Helical surfaces pose an awkward problem for a binder that works through loops. Most of the helix backbone is already hydrogen-bonded to itself, so the binder must find what is left: here, a mixture of acidic side chains, small shallow ones and a few greasy patches. Burying a charge without a partner is costly, and so is leaving a gap. The target was phosphoenolpyruvate–glycerone phosphotransferase from Bacillota bacteria, and the binder was a nanobody, a single antibody domain that usually makes contact through three loops, CDR1 to CDR3. Everything below, structures and outcomes alike, was computed by modelling the complex and judging its interface; nothing was measured.

Target sequence: MGFQLSSKDYAEYIKLAAAKIHENGDYVTALDSATGDGDHWSNINMGFEKLVEAIPELEAMNLFDEFKKIGMIMMSVIGGSSGVLYGSAYIGAAKVLKNRDIIENQDMCNILEAMLEAIMARGNAQPGFKTMIDSLHPAVECYKDCIAKGLSEKKTLSLVKSAAVDGAQSTAAMEAVRGRACYQSNKGIGHLDPGAVTMSYQIETLMDYIAARL

Starting nanobody: QVQLVESGGGLVQAGGSLRLSCAASRRTFGTYTIAWFRQAPGKEREFVAKIFRGGVLTTYGDSVKGRFTISRDNAEYLVYLQMDSLKPEDTAVYYCAAISGYRFSNGESTFDYWGQGTQVTVSS

Predicted structure:
């Protein structure tokens, strides 16, 4: 019943997440060009390419060091505010993994929650502001509720995936509070936030990866 | 301030169908989870269905599962409740309710904003 992810498993997930982001470049750039600078995808993709190059090193680390290294790479490579936010997310999540050799269901919930807390603190942002938080926050709330209700891991992963996708889709109806979109006359209404979409790709890929190994 | 207005209620024969609508203000539509509740005379309010703000995730009360479908139209700022295979037991005032964020509890006290209700009567 219980899934267990090693540092090698997490590195394998990174490769899958990188592929998902890479293959959706035109779509994400189109979203970004409607409300932003048009560079979100290229910035994120560059970060994931560097993570893929680091996989041999990452998979040989313990989980704590692996998450710290991922955070450092993302912070140094990803341009714009996204680099600082993803970097802070992974560095914050690494703390969950002190003295952990594997990630289990409760650990995964704690990891995502720590990422959310770090992004909110670093970005000085809240749910509803039309950002990457609007995909991650629903996923975290859903995960916590599923565990509290004692749902199976299979059901939990499916619902968390759906919540992340739902959250990203909801950004089309939000007014932007941050970023370039907040200076448009319509504040981005009618357009998906590209940061929420790329966050949903990562969460969806992670949930699918874990579910395939149940 | 969130305003919710229900419409589409009425009289329908058992086995028939009806679609309710809940209109919310444009500013708040994308940040709110919308639910339907109902209250039959002399009974407590009962959770019917909930749709999260993205329109992808939904939940249903056991008594309506498989017969009712909740959906939302982000372009028109509307939430719908499609009610099929109606029974006399579905007769109630139907209320639209809203809360910001992702709350998975279905209790009425969870929801901050409420419409005035629309009457649905299912004749036998």
């Amino acid at each position: 019943m219980g899934f267990q992810l090693s540092s090698k498993d997490y590195a394998e997930y990174i490769k899958l997440a990188a592929a998902k982001i890479h293959e959706n470049g035109d779509y994400v750039t189109a979203l970004d060009s409607a409300t932003g600078d048009g560079d979100h995808w290229s910035n994120i993709n560059m970060g994931f390419e560097k993570l893929v190059e680091a996989i041999p090193e990452l998979e040989a680390m313990n989980l704590f060091d692996e998450f710290k290294k991922i955070g450092m790479i993302m912070m140094s490579v990803i341009g714009g505010s996204s680099g600082v936010l993803y970097g802070s997310a992974y560095i914050g999540a690494a703390k969950v993994l002190k003295n952990r050799d594997i990630i289990e269901n409760q650990d995964m919930c704690n990891i995502l929650e720590a990422m959310l807390e770090a992004i909110m603190a670093r970005g000085n942002a809240q749910p509803g502001f039309k950002t990457m938080i609007d995909s991650l926050h629903p996923a975290v709330e859903c995960y916590k509720d599923c565990i509290a209700k004692g749902l199976s891991e299979k059901k939990t992963l499916s619902l968390v995936k759906s919540a992340a996708v739902d959250g990203a889709q909801s950004t089309a109806a939000m007014e932007a509070v941050r970023g370039r979109a907040c200076y448009q006359s319509n504040k981005g209404i009618g357009h998906l936030d590209p940061g929420a979409v790329t966050m949903s790709y990562q969460i969806e890929t992670l949930m699918d990866y874990i579910a395939a190994r149940l | 301030q969130v305003q919710l207005v229900e419409s589409g209620g009425g009289l329908v024969q058992a086995g028939g169908s009806l679609r309710l609508s809940c209109a919310a203000s444009r500013r708040t539509f994308g940040t709110y989870t919308i639910a339907w509740f109902r209250q039959a005379p002399g009974k407590e309010r009962e959770f019917v269905a909930k749709i999260f703000r993205g329109g992808v995730l939904t939940t249903y009360g056991d008594s309506v599962k498989g017969r009712f479908t909740i959906s939302r139209d982000n372009a028109e700022y509307l939430v719908y409740l499609q009610m099929d295979s109606l029974k006399p037991e579905d007769t109630a005032v139907y209320y639209c309710a809203a809360i910001s964020g992702y709350r998975f509890s279905n209790g009425e006290s969870t929801f901050d904003y409420w419409g005035q209700g629309t009457q649905v009567t299912v004749s036998s």

Residues are numbered sequentially along each chain, not by an antibody scheme. The starting nanobody, the first current lead, had no reliably predicted placement on the target, so its contacts could not be described.

**Trial 1: Gly54→Asn/Val56→Ala**

Both swaps fell in CDR2 of the binder. Asn54 brought a polar side chain where glycine had none, and Ala56 trimmed a branched greasy residue. The double variant was predicted to bind the target less avidly than the current lead, which was kept. No dependable placement emerged, so the contacts gave no reason.

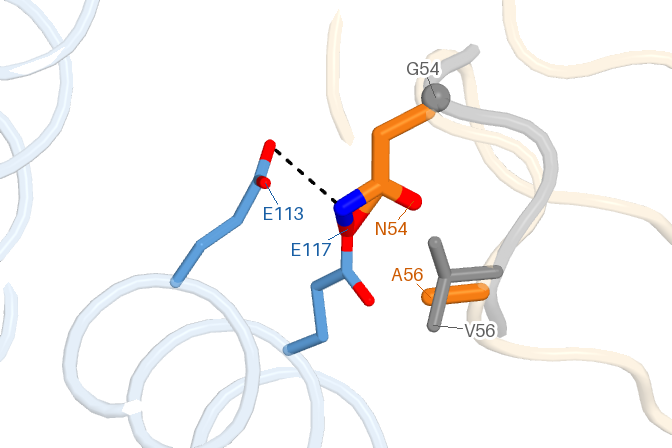
Close-up of Gly54→Asn/Val56→Ala near target Glu113 and Glu117, with the old side chains gray, the new ones orange and the target's residues blue. In every panel, a dashed line is a polar contact in that particular model; the text goes by what most predictions agree on, which may be fewer bonds.

**Trial 2: Arg26→Asn/Tyr102→Leu**

One swap removed a positive charge from CDR1; the other replaced a CDR3 aromatic carrying a hydroxyl with a purely greasy side chain. The model said the pair weakened the interface with the target, and the current lead stood. Again the pose was too uncertain to say which swap mattered, or why.

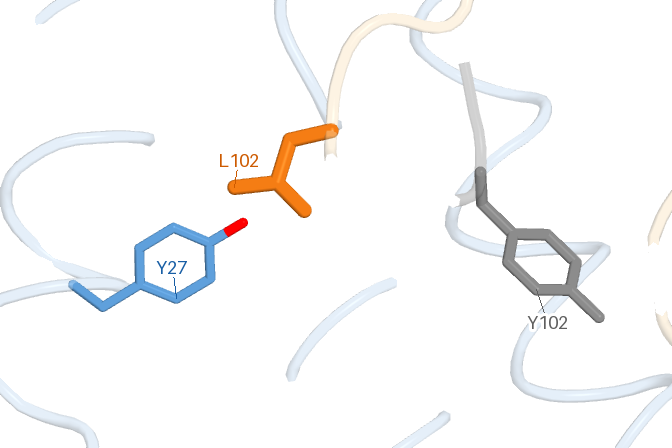
Close-up of Tyr102→Leu, with target Tyr27 drawn.

**Trial 3: Leu57→Val/Tyr102→His**

Val57 shortened a greasy CDR2 side chain, while His102 kept a ring in CDR3 but made it smaller and lost the hydroxyl. Following these swaps, the complex showed impaired predicted binding, and the current lead was retained. With no trustworthy pose before or after, the cause stayed open.

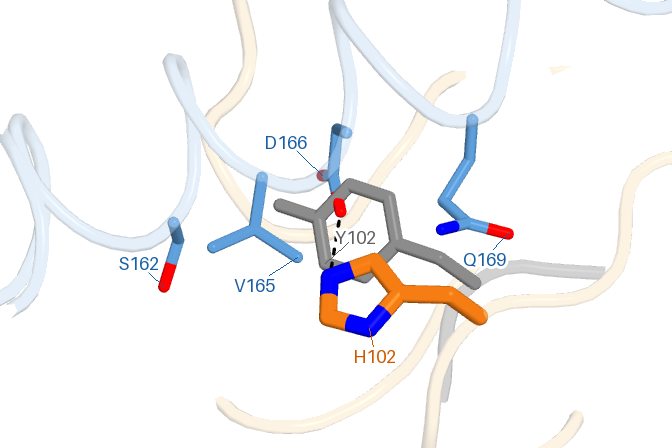
Close-up of Tyr102→His, with target Ser162, Val165, Asp166 and Gln169 drawn.

**Trial 4: Val56→Ile/Asn106→Asp**

Ile56 added one carbon to a CDR2 side chain, and Asp106 gave CDR3 a negative charge. Neither old residue had a defined contact. Scored as a pair, the verdict was a large predicted gain, and this variant became the current lead. A usable pose now appeared: Ile56 rested against target Val165 and Asp166, and its backbone hydrogen-bonded to Asp166. Asp106 had no steady partner. The extra greasy bulk of isoleucine may have helped, but the two swaps were never separated.

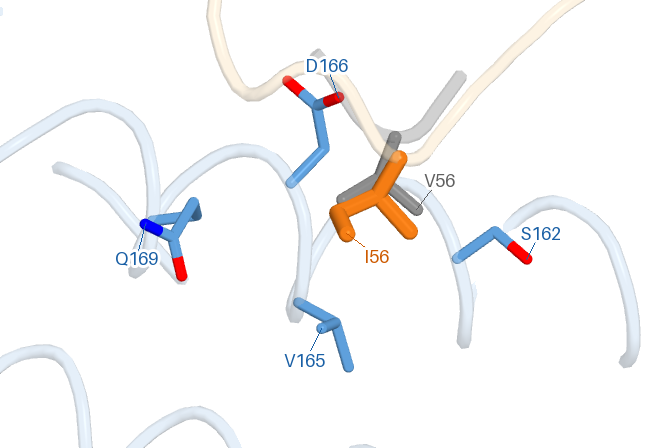
Close-up of Val56→Ile, with target Ser162, Val165, Asp166 and Gln169 drawn.

**Trial 5: Tyr102→Trp**

In the current lead, Tyr102 of CDR3 lay against target Pro138 and Asp166, and its side chain hydrogen-bonded to both the backbone and the side chain of Asp166. Trp102 was larger and had no hydroxyl. Computed binding to the target was weaker, so the current lead remained. The pose shifted: Trp102 moved onto Glu141, Cys142 and Ala163, and binder Leu57 lost Ala163 and Asp166. Tryptophan's bulk probably could not fit where tyrosine had been.

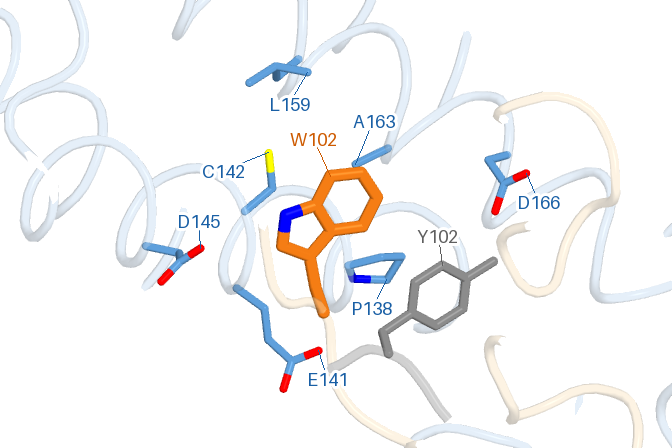
Close-up of Tyr102→Trp, with target Pro138, Glu141, Cys142, Asp145, Leu159, Ala163 and Asp166 drawn.

**Trial 6: Arg53→Glu/Phe104→Ser**

Arg53 in CDR2 made only marginal contact with target Asp166, Ser170 and Met174. Phe104 in CDR3 was busier, covering Glu141, Cys142 and Asp145. The double variant was predicted to bind far less avidly than the current lead, which was kept. The dependable pose was gone. Serine is too small to replace phenylalanine's coverage, and Glu53 put a negative charge near acidic Asp166; either could have contributed.

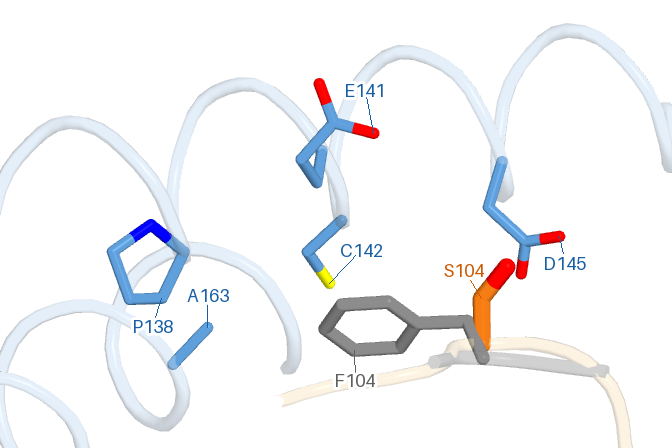
Close-up of Phe104→Ser laid onto the earlier pose, with target Pro138, Glu141, Cys142, Asp145 and Ala163 drawn.

**Trial 7: Gly54→Ala/Arg103→Thr**

Gly54 offered only its backbone, hydrogen-bonded to target Asp166. Arg103, in CDR3, had no steady contact. The model said the pair left the interface about as strong as before, so the current lead was not replaced. Ala54 kept the backbone bond, and its methyl group touched Asp166, Gln169 and Ser170. Such a small addition may simply have been too little to change the prediction.

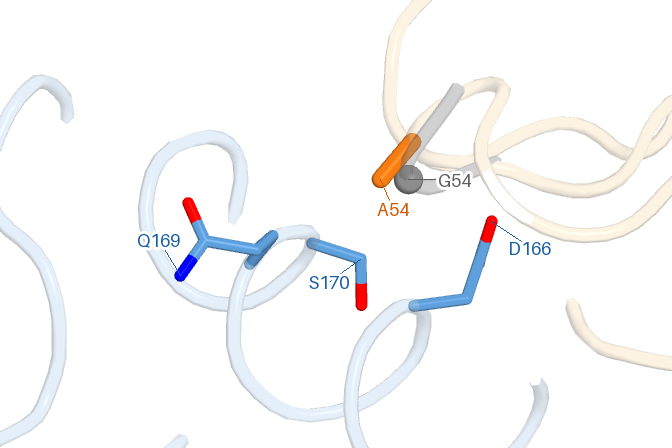
Close-up of Gly54→Ala, with target Asp166, Gln169 and Ser170 drawn.

**Trial 8: Arg53→Met/Leu57→Arg**

Arg53 was still a marginal neighbor of Asp166, Ser170 and Met174, whereas Leu57 was buried against target Ala163 and Asp166, with a backbone hydrogen bond to the latter. Following both swaps, the complex showed severely impaired predicted binding, and the current lead stayed. Met53 did reach Pro138 and Ser170, but Arg57 lost leucine's contacts and sat near target Lys155. Repulsion between the two positive charges is a likely part of the loss.

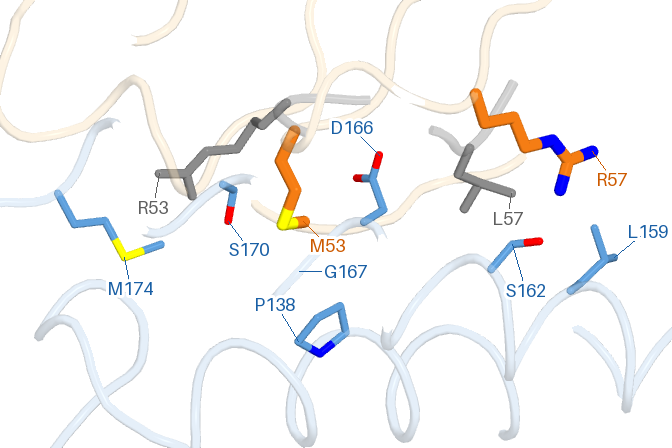
Close-up of Arg53→Met/Leu57→Arg, with target Pro138, Leu159, Ser162, Asp166, Gly167, Ser170 and Met174 drawn.

**Trial 9: Leu57→Val**

This swap tested the same buried CDR2 leucine alone, keeping it greasy but making it shorter. The verdict was a large predicted loss, and the current lead was unchanged. The model no longer found a dependable pose. Valine's shorter reach probably left the contacts with Ala163 and Asp166 poorly filled.

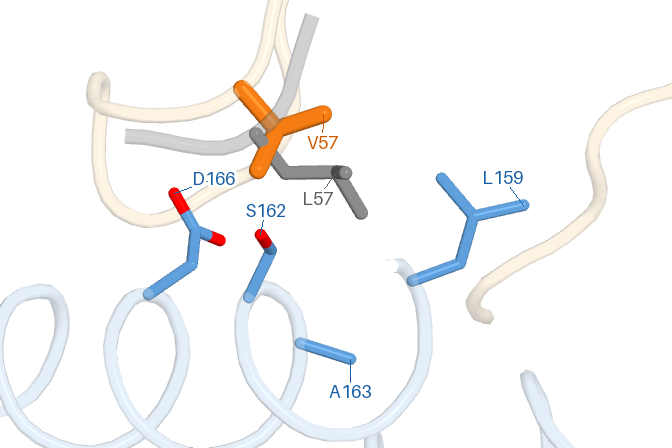
Close-up of Leu57→Val, with target Leu159, Ser162, Ala163 and Asp166 drawn.

**Trial 10: Arg53→Leu**

Here the marginally placed Arg53 was exchanged, by itself, for an uncharged, greasy residue. Computed binding to the target was much tighter, and the variant became the current lead. Leu53 settled against target Ser170. A likely reason is that leucine, unlike arginine, had no charge to strip of water at the interface.

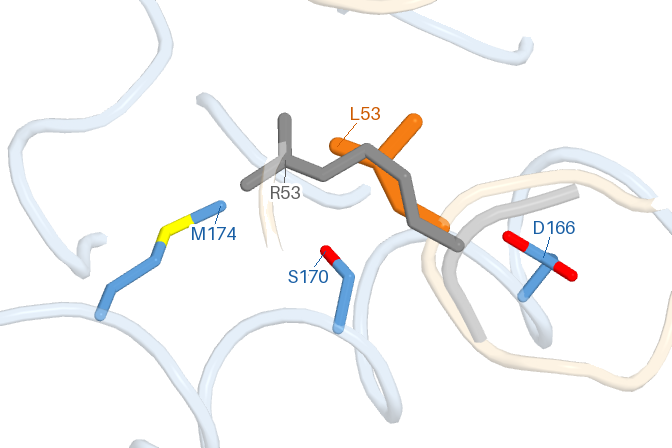
Close-up of Arg53→Leu, with target Asp166, Ser170 and Met174 drawn.

**Trial 11: Leu53→Ser/Gly54→Tyr**

Leu53 now lay on Ser170, and Gly54 still gave a backbone hydrogen bond to Asp166. The double variant was predicted to bind far less avidly than the current lead, which was kept. Tyr54 retained that bond and touched Asp166, Gln169 and Ser170, but Ser53 offered only a backbone bond to Asp166. Nearby, Ile56 lost Gln169 and Leu57 lost Asp166. Losing leucine's greasy surface may have hurt, though bulky Tyr54 could share the blame.

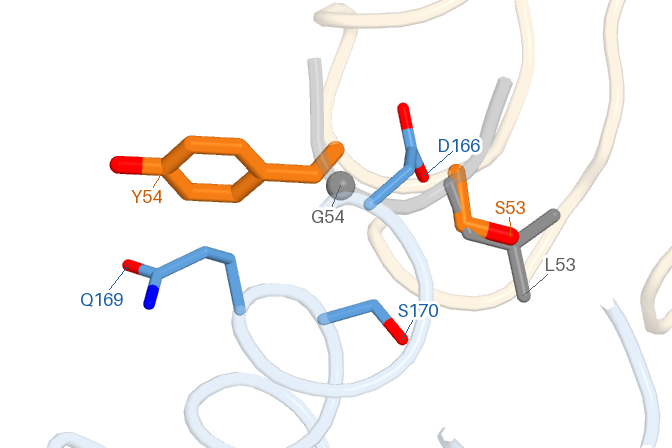
Close-up of Leu53→Ser/Gly54→Tyr, with target Asp166, Gln169 and Ser170 drawn.

**Trial 12: Phe52→Asn/Tyr102→Gly**

Phe52 in CDR2 only grazed Asp166. Tyr102 held Pro138 and Asp166, and its side chain hydrogen-bonded to Asp166 and to the backbone of Asp166 and Gly167. The model said these swaps greatly weakened the interface, so the current lead remained. No dependable pose survived. Glycine has neither ring nor hydroxyl, which plausibly accounts for much of the damage.

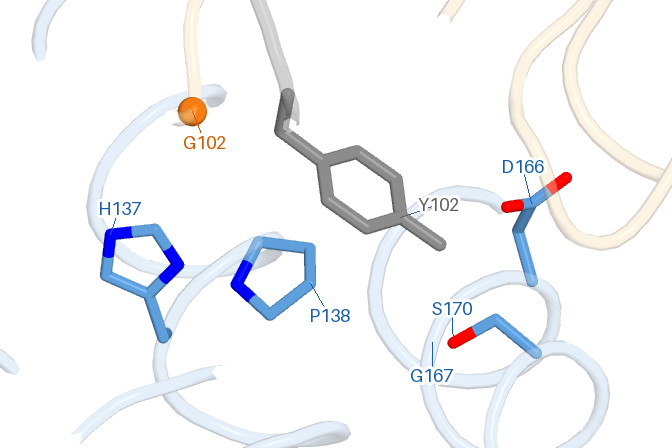
Close-up of Tyr102→Gly laid onto the earlier pose, with target His137, Pro138, Asp166, Gly167 and Ser170 drawn.

**Trial 13: Leu57→Met/Tyr102→Trp**

Leu57 covered Ser162, Ala163 and Asp166, while Tyr102 kept the contacts just described. Following the swaps, the complex showed impaired predicted binding, and the current lead was retained. Met57 preserved leucine's contacts and added Leu159. Trp102 still bonded to the Asp166 side chain but lost the bonds to the backbone of Asp166 and Gly167, which probably explains the loss better than methionine does.

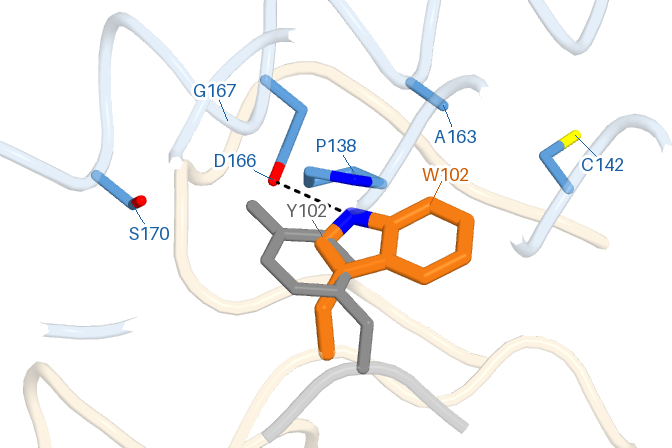
Close-up of Tyr102→Trp, with target Pro138, Cys142, Ala163, Asp166, Gly167 and Ser170 drawn.

**Trial 14: Gly54→Tyr/Tyr102→Met**

Gly54 again contributed its backbone bond to Asp166, and Tyr102 its ring contacts and hydrogen bonds. The verdict was a large predicted loss; the current lead stood. Neither new residue had a reliable position. Methionine is greasy but lacks tyrosine's hydroxyl, a probable handicap beside Asp166, though Tyr54 may also have contributed.

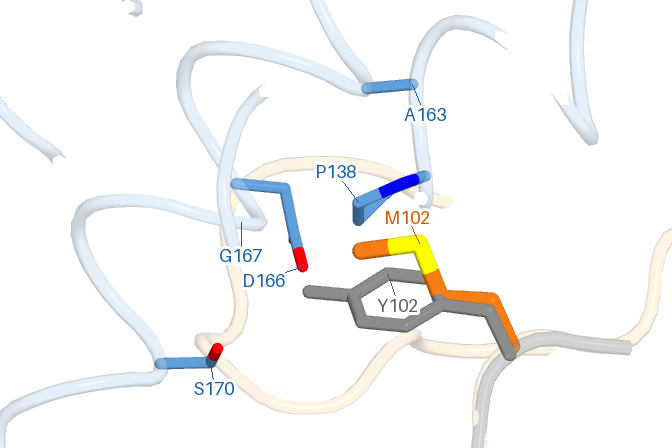
Close-up of Tyr102→Met laid onto the earlier pose, with target Pro138, Ala163, Asp166, Gly167 and Ser170 drawn.

**Trial 15: Gly54→Ala/Ser105→Asp**

Gly54 had only its backbone bond to Asp166, and Ser105 in CDR3 had no steady contact. Computed binding to the target was tighter, and this variant became the current lead. Ala54 kept the bond and touched Asp166, Gln169 and Ser170; Leu53 gained a backbone bond to Asp166, Leu57 reached Leu159 and Tyr102 reached Gly167. Asp105 touched nothing steadily. Alanine's small added surface may have helped, but the swaps were not tested apart.

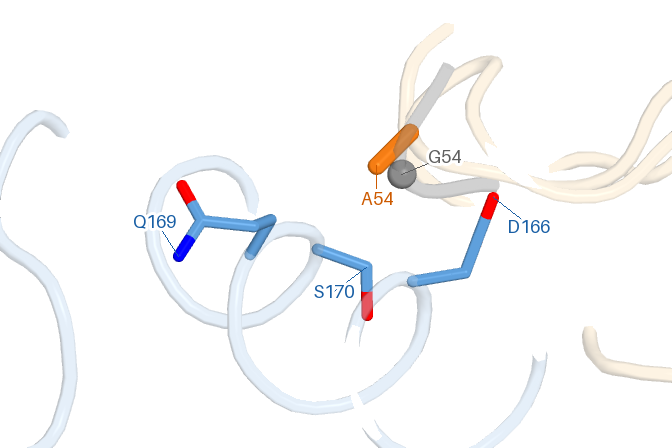
Close-up of Gly54→Ala, with target Asp166, Gln169 and Ser170 drawn.

The last current lead was the best design overall, with a confidently modelled interface and far stronger predicted binding than the start. It carried Leu53, Ala54, Ile56, Asp105 and Asp106.

Final nanobody: QVQLVESGGGLVQAGGSLRLSCAASRRTFGTYTIAWFRQAPGKEREFVAKIFLAGILTTYGDSVKGRFTISRDNAEYLVYLQMDSLKPEDTAVYYCAAISGYRFDDGESTFDYWGQGTQVTVSS

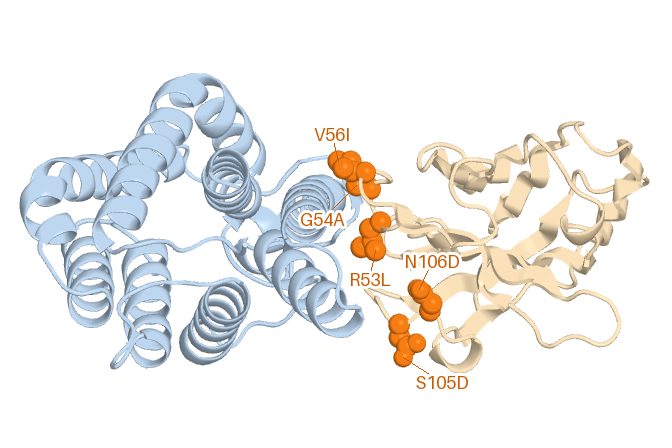
The whole final complex, with the target pale blue, the binder pale orange and the side chains that differ from the start as orange spheres.

**What this target wants from a binder**

The predictions favor a CDR2 loop laid closely along target Asp166, with backbone hydrogen bonds from positions 53 to 57. Position 53 wants a greasy side chain: leucine clearly beat arginine when tested alone. Position 54 wants something small; alanine was neutral in one pair and favorable in another, while both pairs containing tyrosine fared far worse. Isoleucine suits position 56, though its gain came together with Asp106. Position 57 wants a long, uncharged, greasy residue. Valine alone was far worse, and arginine came near Lys155; methionine kept the contacts, but only in a losing pair.

In CDR3, Tyr102 is the residue to protect. Its ring meets Pro138, Asp166 and Gly167, and its hydroxyl suits the hydrogen bonds there. Every replacement tried lost ground, although only tryptophan was tested alone. Phe104 covers Glu141, Cys142 and Asp145, and a broad aromatic seems apt. Asp106 forms a salt bridge with Lys149 in the final model, a sensible pairing of charges whose separate value is untested.

Avoid, then, shortening Leu57, placing positive charge near Lys155, or trading Tyr102 for a residue that only fills space.